A histidine on a strand of the bacterial Mutator mutT protein lay in the middle of the binding site, its backbone paired with a strand of a 75-residue minibinder and its ring tucked among the binder's side chains. The structures and binding effects described here were all predicted by computation, and none is an experimental finding.

The target sequence was: MNKIIVASGPVIIEDGKTLLNISGKDNFWKFCGGRVEENETLQQTATREVKEEMGLEIEIINPTPFLLHTAKETAEGDIDVILVHYLAKRIGEIFPGEDIREWKWIPISELAELEKNGELAPNIIPTLKHFHII

The starting binder was: QLTPRKRPATPEFYEAIAERYGPEVAEEIRQAYEQGNVEVLVYRVEGDEEEEDDESEREQAWADLPRLMKEEAAQ

Here is the predicted structure of the unmutated complex.
Amino acid sequence: MNKIIVASGPVIIEDGKTLLNISGKDNFWKFCGGRVEENETLQQTATREVKEEMGLEIEIINPTPFLLHTAKETAEGDIDVILVHYLAKRIGEIFPGEDIREWKWIPISELAELEKNGELAPNIIPTLKHFHII
Amino acid sequence: QLTPRKRPATPEFYEAIAERYGPEVAEEIRQAYEQGNVEVLVYRVEGDEEEEDDESEREQAWADLPRLMKEEAAQ
């Protein structure tokens, strides 16, 4: 049986910048978000995760999300990961959670260089293109 | 290089999501696929899986799949 991982989080844009963080031992910038838990909707997951990671509440601007679906095909079966993102506005001030090593409002204009240098999660630019921010 | 491809949407795929995450999540995902609000990337990894043998690191890495996509399965 294939393993399916679903994760959800918000995309937050202010003044030409997007909110990204680096968690734990990772060496790249990512959106806020994490795995869907039991009895949660996709929007509830995005809301919970940004509160846990950044101390924020959010207002989801459009209930229609963007999904990036990747699949790793192995001899033992397929592993699917579905990354779900909602465009959202932050409410409140940022207070990073325990697992967040670094956070930043990163200018959209800098994302291509970060990706070239291996410092940006690869789903970020496709997701921003979908929302017409890039 | 990864090549974007549409993954076949089968009843088994949505049933597996519903079993793991509930029917509401499965329906939201089905609707996104039907509306074209999805990008699908498929890749095959050979050789280097033993570098990430820690089970908890593997589960965390799956949630952060963008890094796994960069591990260059085609090298």
């Amino acid at each position: 049986m294939n393993k399916i991982i679903v994760a959800s989080g918000p995309v937050i844009i202010e003044d030409g910048k997007t909110l990204l963080n680096i968690s734990g031992k990772d060496n790249f910038w990512k959106f806020c978000g994490g795995r869907v838990e039991e009895n949660e909707t996709l929007q509830q997951t995005a809301t919970r995760e940004v509160k846990e990671e950044m101390g924020l509440e959010i207002e989801i601007i459009n209930p229609t999300p963007f999904l990036l679906h990747t699949a790793k095909e192995t001899a033992e079966g397929d592993i699917d990961v579905i990354l779900v993102h909602y465009l959202a506005k932050r409410i409140g001030e940022i207070f990073p959670g325990e697992d967040i090593r670094e956070w930043k409002w990163i200018p959209i204009s800098e994302l291509a260089e970060l990706e070239k240098n291996g410092e940006l999660a690869p789903n970020i630019i496709p997701t921003l293109k979908h929302f017409h921010i890039i | 290089q990864l090549t974007p491809r549409k993954r076949p949407a089968t009843p088994e795929f949505y049933e597996a999501i519903a079993e793991r995450y509930g029917p509401e999540v499965a329906e939201e995902i089905r609707q996104a696929y039907e509306q074209g609000n999805v990008e699908v990337l498929v890749y095959r990894v050979e050789g280097d899986e033993e570098e990430e043998d820690d089970e908890s690191e593997r589960e965390q890495a799956w949630a952060d799949l963008p890094r796994l996509m960069k591990e260059e399965a085609a090298q």

That histidine, His69, belonged to the target stretch from Leu67 to Glu73, which made backbone hydrogen bonds with binder residues 37 to 43. The binder's first two helices covered target Ile4, Val6, Leu42, Leu67 and Ile82, while its third reached target Phe28, Val81 and Pro122. Each trial was built on and compared with the incumbent, the best design up to that point.

The first trial, E49Q, removed the charge from a binder loop glutamate that formed a salt bridge with target Lys72 but also lay near target Glu76. The replacement was predicted to be neutral, and like every neutral or harmful replacement it was not carried forward. The binder shifted, and its Gln49 found no lasting partner. Losing an attraction and a repulsion together may have left the balance unchanged.

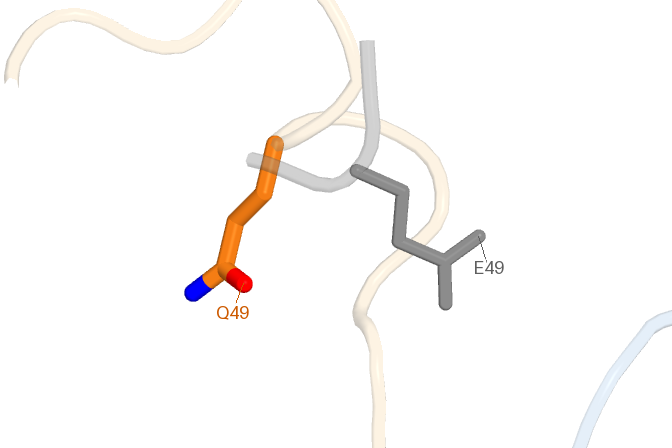
E49Q is shown with the old side chain gray and the new one orange; target residues, blue in close-ups, were too distant to draw here. In every panel, a dashed line is a polar contact in that particular model; the text counts only contacts that most of the models share.

K70H changed a lysine in the binder's third helix that only grazed target Gly118. Predicted binding stayed about the same. The histidine hydrogen-bonded to target Lys3 and rested against Ile5 and Ile79, so additional contacts did not by themselves bring a gain.

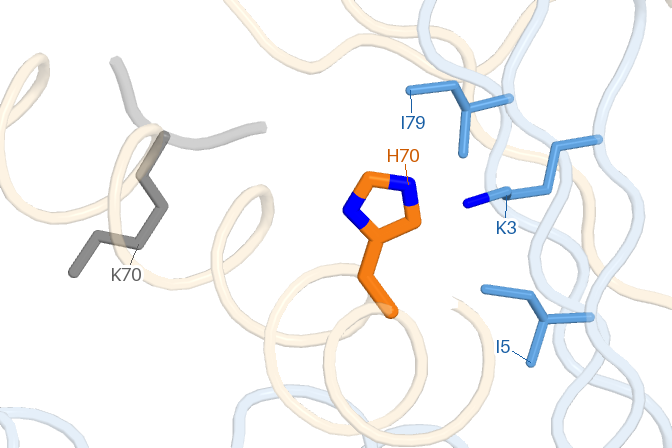
K70H is shown with target Lys3, Ile5 and Ile79.

In the binder's second helix, I29L reshaped a side chain nestled against target Val6, Leu67 and Ile82. This was predicted to be harmless. Leucine kept those partners and added target Leu42 as the binder shifted, suggesting that this hydrophobic patch accepted either branching pattern.

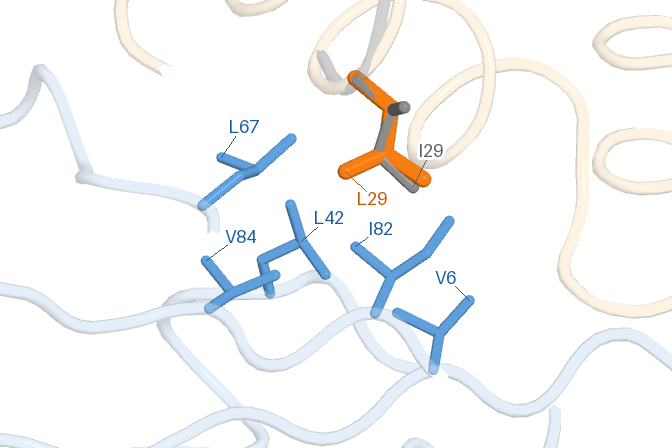
I29L appears among target Val6, Leu42, Leu67, Ile82 and Val84.

E24L/V38W altered binder Glu24, which brushed target Thr41 from the second helix, and binder Val38, which lay against target Leu67 in the strand pairing. Together they were predicted to be neutral. Neither new side chain gained a partner, and the binder moved, losing the backbone bond from its Leu41 to target Ala71. The extra hydrophobic surface apparently found little to cover.

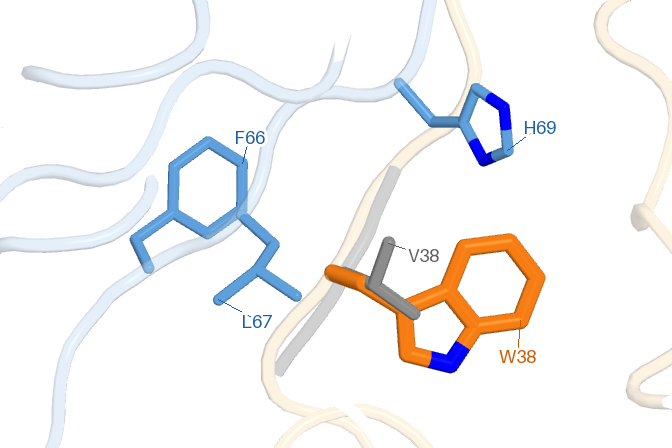
V38W is shown beside target Phe66, Leu67 and His69.

L41I replaced a binder strand residue whose backbone bonded to target His69 and Ala71. The prediction was a harmless change. Both bonds survived, as might be expected of isoleucine, a similarly hydrophobic residue well suited to strands.

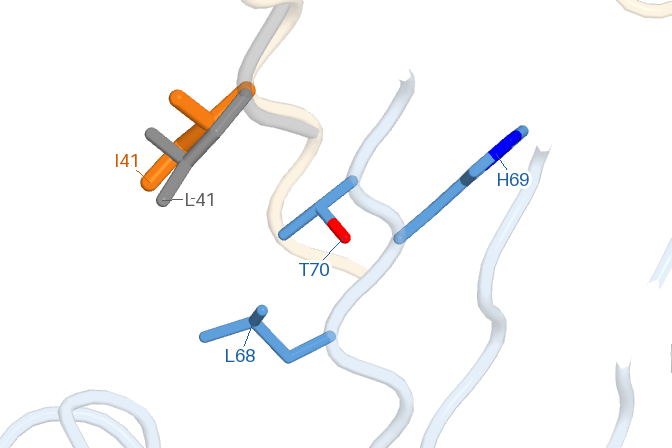
L41I is shown with target Leu68, His69 and Thr70.

V25M lengthened a side chain in the binder's second helix that touched target Leu42. It was predicted to be harmful. Methionine also reached target Val36 and Thr41, but the binder shifted, separating its Tyr21 from target Ile5 and its Leu65 from target Thr70. The longer side chain probably made room for itself at the expense of packing elsewhere.

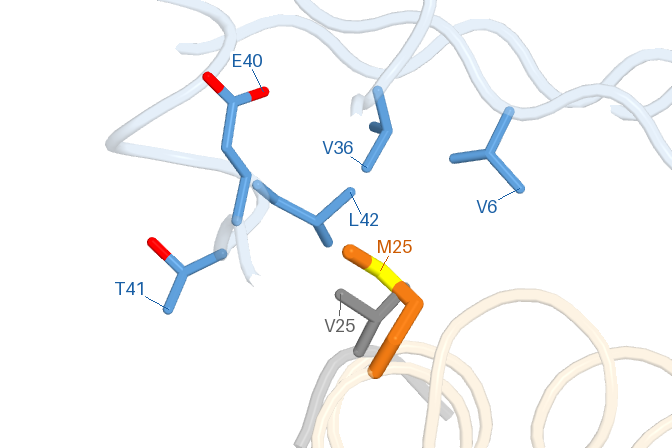
V25M appears with target Val6, Val36, Glu40, Thr41 and Leu42.

E39L/E59S replaced two binder glutamates. Glu39, in the strand, lay against target Phe66 and made backbone bonds to Leu67 and His69, while Glu59, in the third helix, had no consistent contact. The pair was predicted to be helpful and became the incumbent. With the binder repositioned, its Leu39 kept the old contacts and added target Leu68, and its Ser59 lightly touched target Asp26. Removing negative charge beside a hydrophobic surface or near that aspartate could have helped, but the two contributions could not be separated.

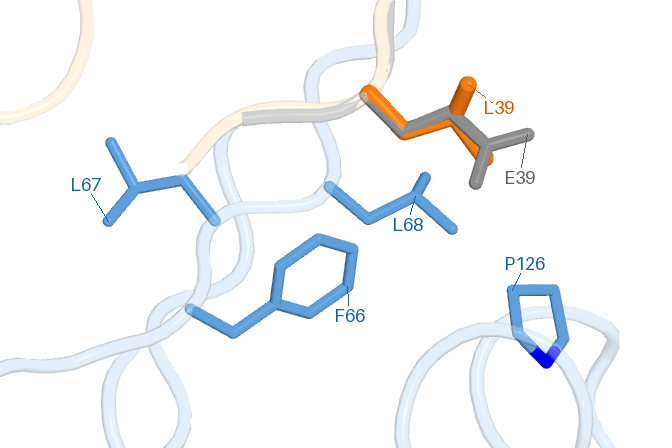
E39L is shown with target Phe66, Leu67, Leu68 and Pro126.

W62Q exchanged a tryptophan in the binder's third helix, then lying against target Lys30, Gly33 and Leu83, for a smaller, polar residue. The replacement was predicted to be helpful and was kept. Glutamine retained target Leu83 and met Phe28 and Pro122, while binder Leu41 gained contact with target Leu68. A slimmer, flexible side chain may have let the helix settle better than the rigid indole ring allowed.

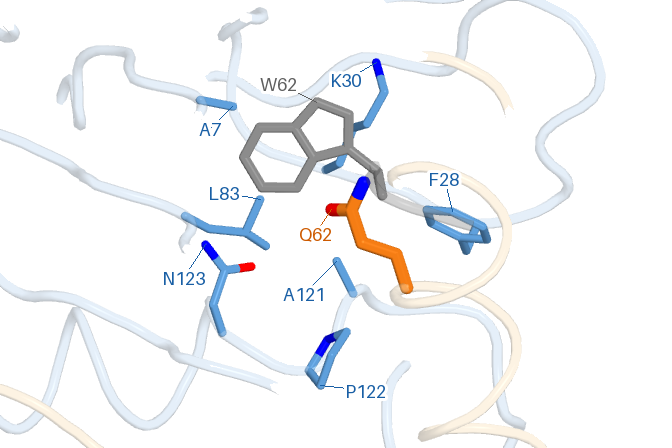
W62Q appears among target residues including Phe28, Lys30, Leu83 and Pro122.

I29Y put an aromatic ring where binder Ile29 touched target Val6, Leu67 and Ile82. Its predicted effect was neutral. Tyrosine gave up target Val6 and hydrogen-bonded to His69, while binder Tyr33 lost both its bond and its packing with that histidine. One tyrosine seemed simply to have taken over the other's job.

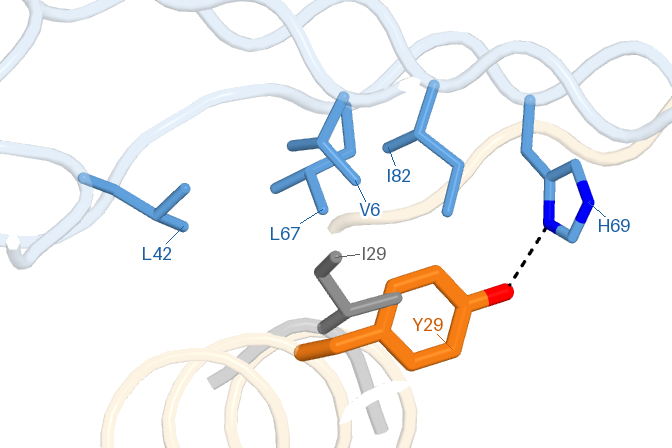
I29Y is shown with target Val6, Leu42, Leu67, His69 and Ile82.

P66I replaced a proline within the binder's third helix that contacted target Gly118 and Pro122. Predicted to be helpful, it joined the incumbent. Isoleucine held both contacts and extended to target Phe28 and Leu120, although binder Ala63 lost touch with Phe28. The larger hydrophobic side chain probably covered this surface better, and restoring the backbone amide hydrogen that proline lacks may have steadied the helix.

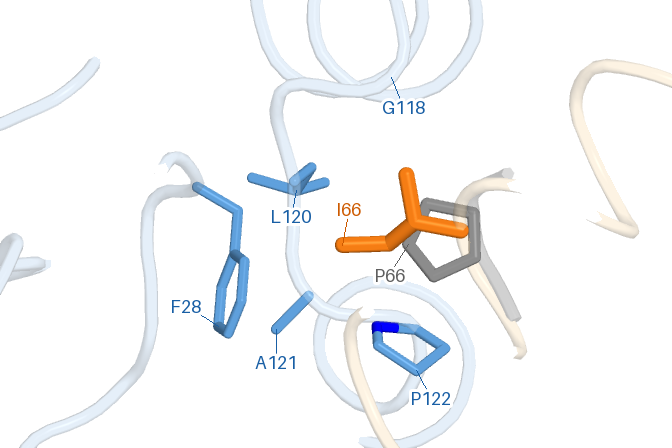
P66I appears with target Phe28, Gly118, Leu120, Ala121 and Pro122.

L41E introduced a charge at binder Leu41, which by then leaned on target Leu68 as well as bonding to the backbone of His69 and Ala71. This was predicted to be very harmful. The backbone bonds remained, but the contact with target Leu68 disappeared, the binder shifted, and its Tyr43 no longer packed against target Ala71. Since isoleucine had been tolerated, the likely cost was drawing a carboxylate out of water into hydrophobic surroundings.

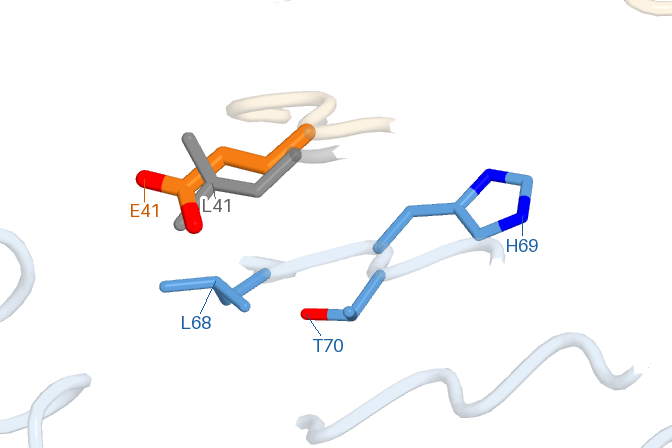
L41E is shown beside target Leu68, His69 and Thr70.

E49P placed proline in the binder's loop, where Glu49 no longer had a regular target partner. It was predicted to be harmless. Proline likewise stayed clear of the target, which probably explained the tolerance, and a new backbone bond between binder Val45 and target Glu73 brought no evident benefit.

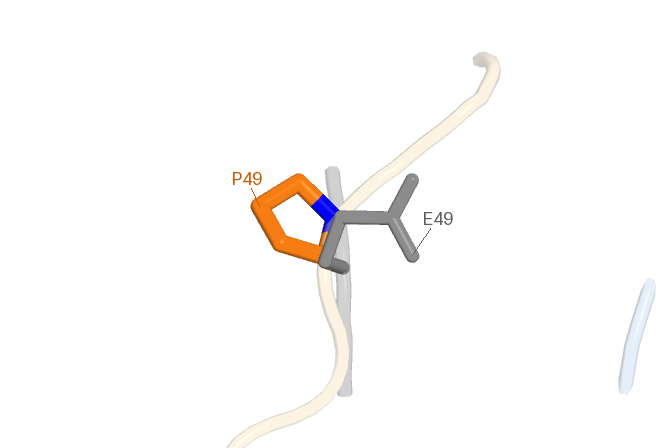
E49P is shown with no target residue near enough to draw.

R58I removed an arginine in the binder's third helix that rested on target Val81 and Leu83. The change was predicted to be helpful and was carried forward. Isoleucine lay against target Ile5 instead. Elsewhere, binder Glu28 gained a hydrogen bond to target Tyr86, and binder Val45 gained a backbone bond to target Glu73 and contact with Thr74. A compact, uncharged side chain may have suited this largely hydrophobic spot near target Arg35, though the distant adjustments could also have contributed.

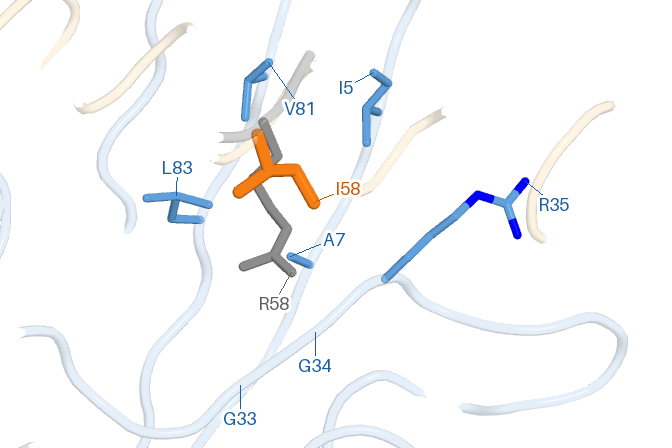
R58I appears among target residues including Ile5, Arg35, Val81 and Leu83.

V40T swapped a methyl group for a hydroxyl on a binder strand residue touching target His69. The result was predicted to be neutral. Threonine preserved the contact, presumably because its shape resembles valine's, although the bond from binder Glu28 to target Tyr86 was lost.

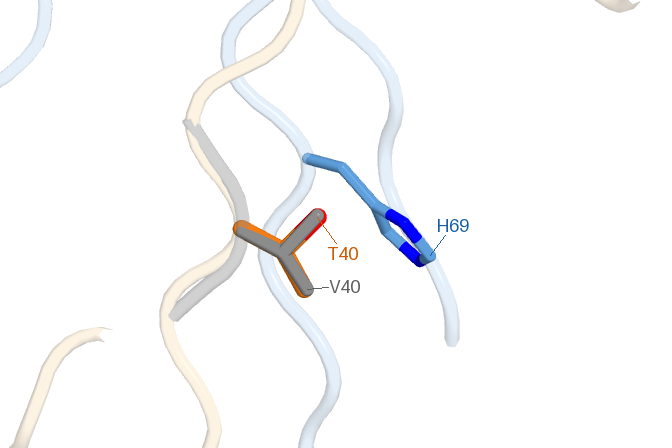
V40T is shown next to target His69.

D54A/L65K changed two residues of the binder's third helix. Asp54 had touched target Ile5 and formed a salt bridge with Arg35, and binder Leu65 had lain against target Thr70 and Pro122. The combination was predicted to be strongly harmful. Alanine made no lasting contact, and lysine kept only target Pro122. The broken salt bridge, a charge placed on a mostly nonpolar surface, or both could have been responsible.

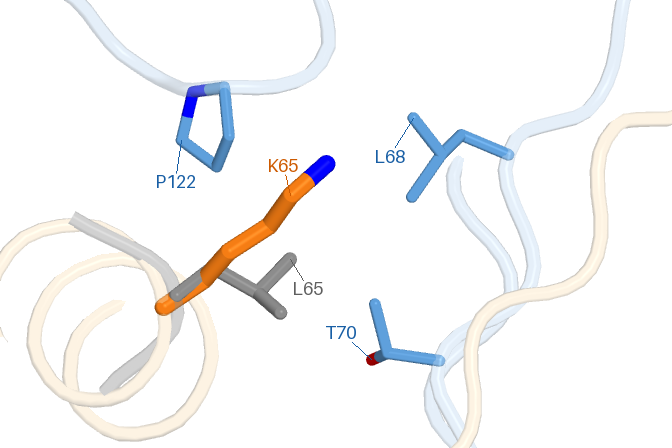
L65K is shown with target Leu68, Thr70 and Pro122.

E49P was then tried on the incumbent carrying Ile58, with binder Glu49 still free of the target. Again the prediction was neutral. Proline made no contact, consistent with a loop position that contributed little to the interface.

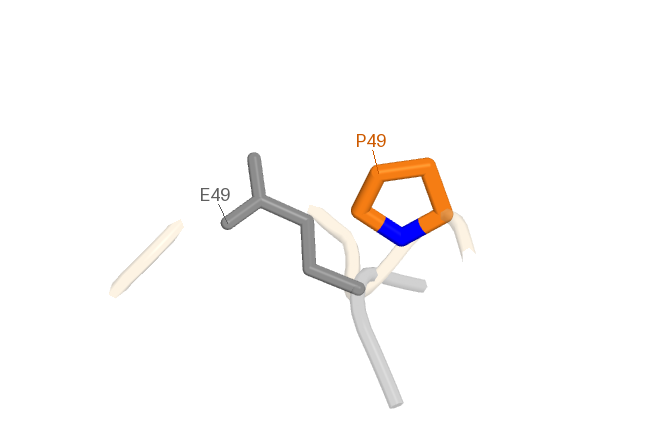
E49P is shown on the binder's loop, with no target residue in drawing range.

F13K replaced a phenylalanine in the binder's first helix that sat against target Ile4, His69, Asp80 and Ile82. It was predicted to be harmless. Lysine lost target His69 and Ile82 but formed salt bridges with Asp78 and Asp80, while binder Arg7 surrendered its bridge to target Asp78. The new charge pairing plausibly compensated for the lost aromatic packing.

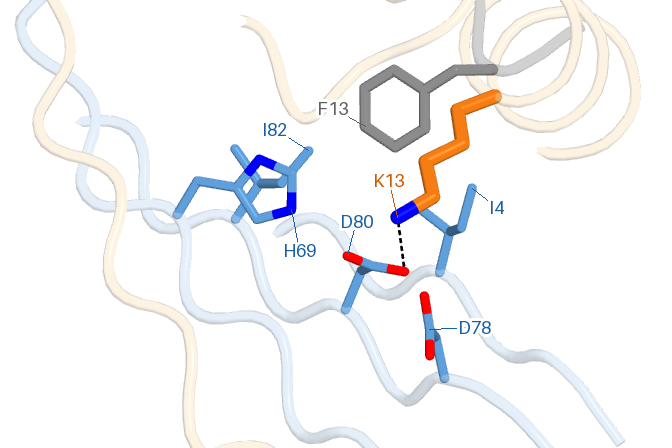
F13K appears with target Ile4, His69, Asp78, Asp80 and Ile82.

L39K put a positive charge at binder Leu39, which then touched target Phe66 and Pro126 and paired with the backbone of Leu67 and His69. Predicted binding was essentially unchanged. Lysine kept all these contacts, probably using its hydrocarbon stem much as leucine did. The earlier gain from E39L/E59S therefore seemed not to require leucine itself.

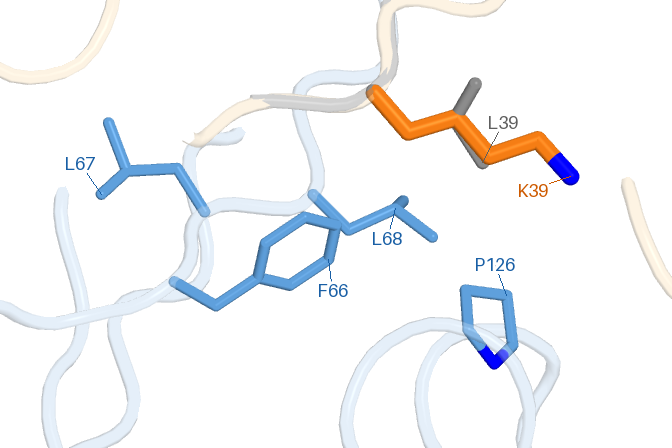
L39K is shown with target Phe66, Leu67, Leu68 and Pro126.

V38I slightly enlarged the binder strand residue resting on target Leu67. This too was predicted to be neutral. Isoleucine additionally reached target His69, but with valine, isoleucine and, in a paired trial, tryptophan all faring alike, size appeared to matter little here.

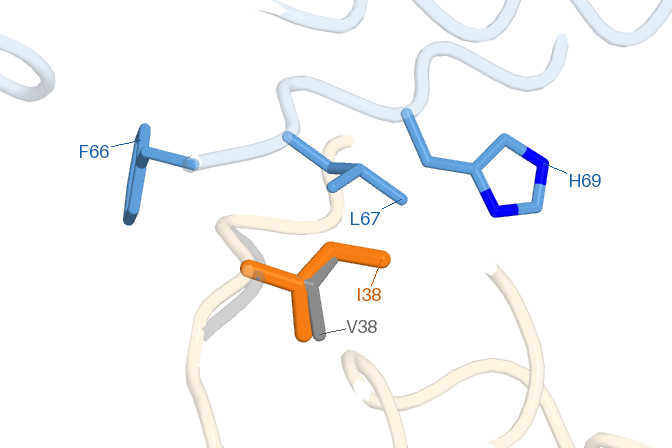
V38I appears beside target Phe66, Leu67 and His69.

The best design overall carried E39L/R58I/E59S/W62Q/P66I. It was predicted to bind far better than the starting design, and its interface was modelled with confidence.

Its sequence was: QLTPRKRPATPEFYEAIAERYGPEVAEEIRQAYEQGNVLVLVYRVEGDEEEEDDESEISQAQADLIRLMKEEAAQ

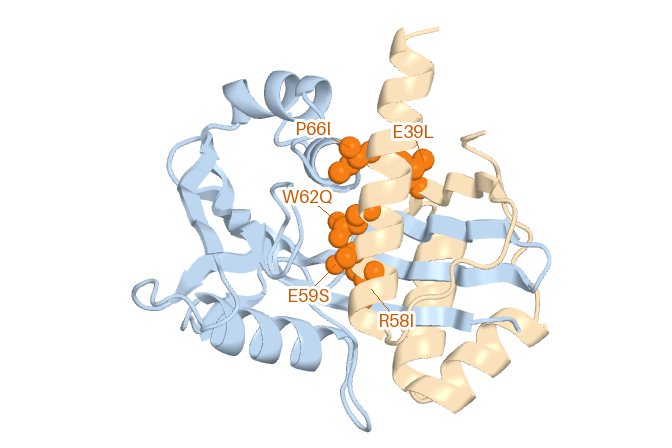
The whole final complex is shown with the target pale blue, the binder pale orange and the side chains of E39L/R58I/E59S/W62Q/P66I as orange spheres.

The predictions favored a binder that paired its backbone, from residue 37 to 45, with target Leu67 through Glu73 and covered the neighboring surfaces with helices. Along the binder's strand, position 41 was best kept hydrophobic, as leucine or isoleucine near target Leu68. Binder position 39 accepted leucine or lysine, and positions 38 and 40 tolerated the changes tried. In the first two helices, binder Tyr21 bonded to the backbone of target Ile4 and Val6, though it was never varied. Binder position 25 preferred compact valine beside target Leu42, position 29 accepted aliphatic or aromatic side chains, and position 13 could use either aromatic packing or salt bridges.

The gains traceable to single replacements all lay in the binder's third helix. There the predictions favored isoleucine at 58 against target Ile5, with glutamine at 62 and isoleucine at 66 against target Phe28 and Pro122, over the original arginine, tryptophan and proline. They also favored retaining binder Asp54, opposite target Arg35, and binder Leu65, opposite target Thr70 and Pro122, although these were tested only together. The changes to avoid in the binder were glutamate at 41, methionine at 25 and the D54A/L65K pair, each of which was predicted to weaken binding and cost packing that was already in place.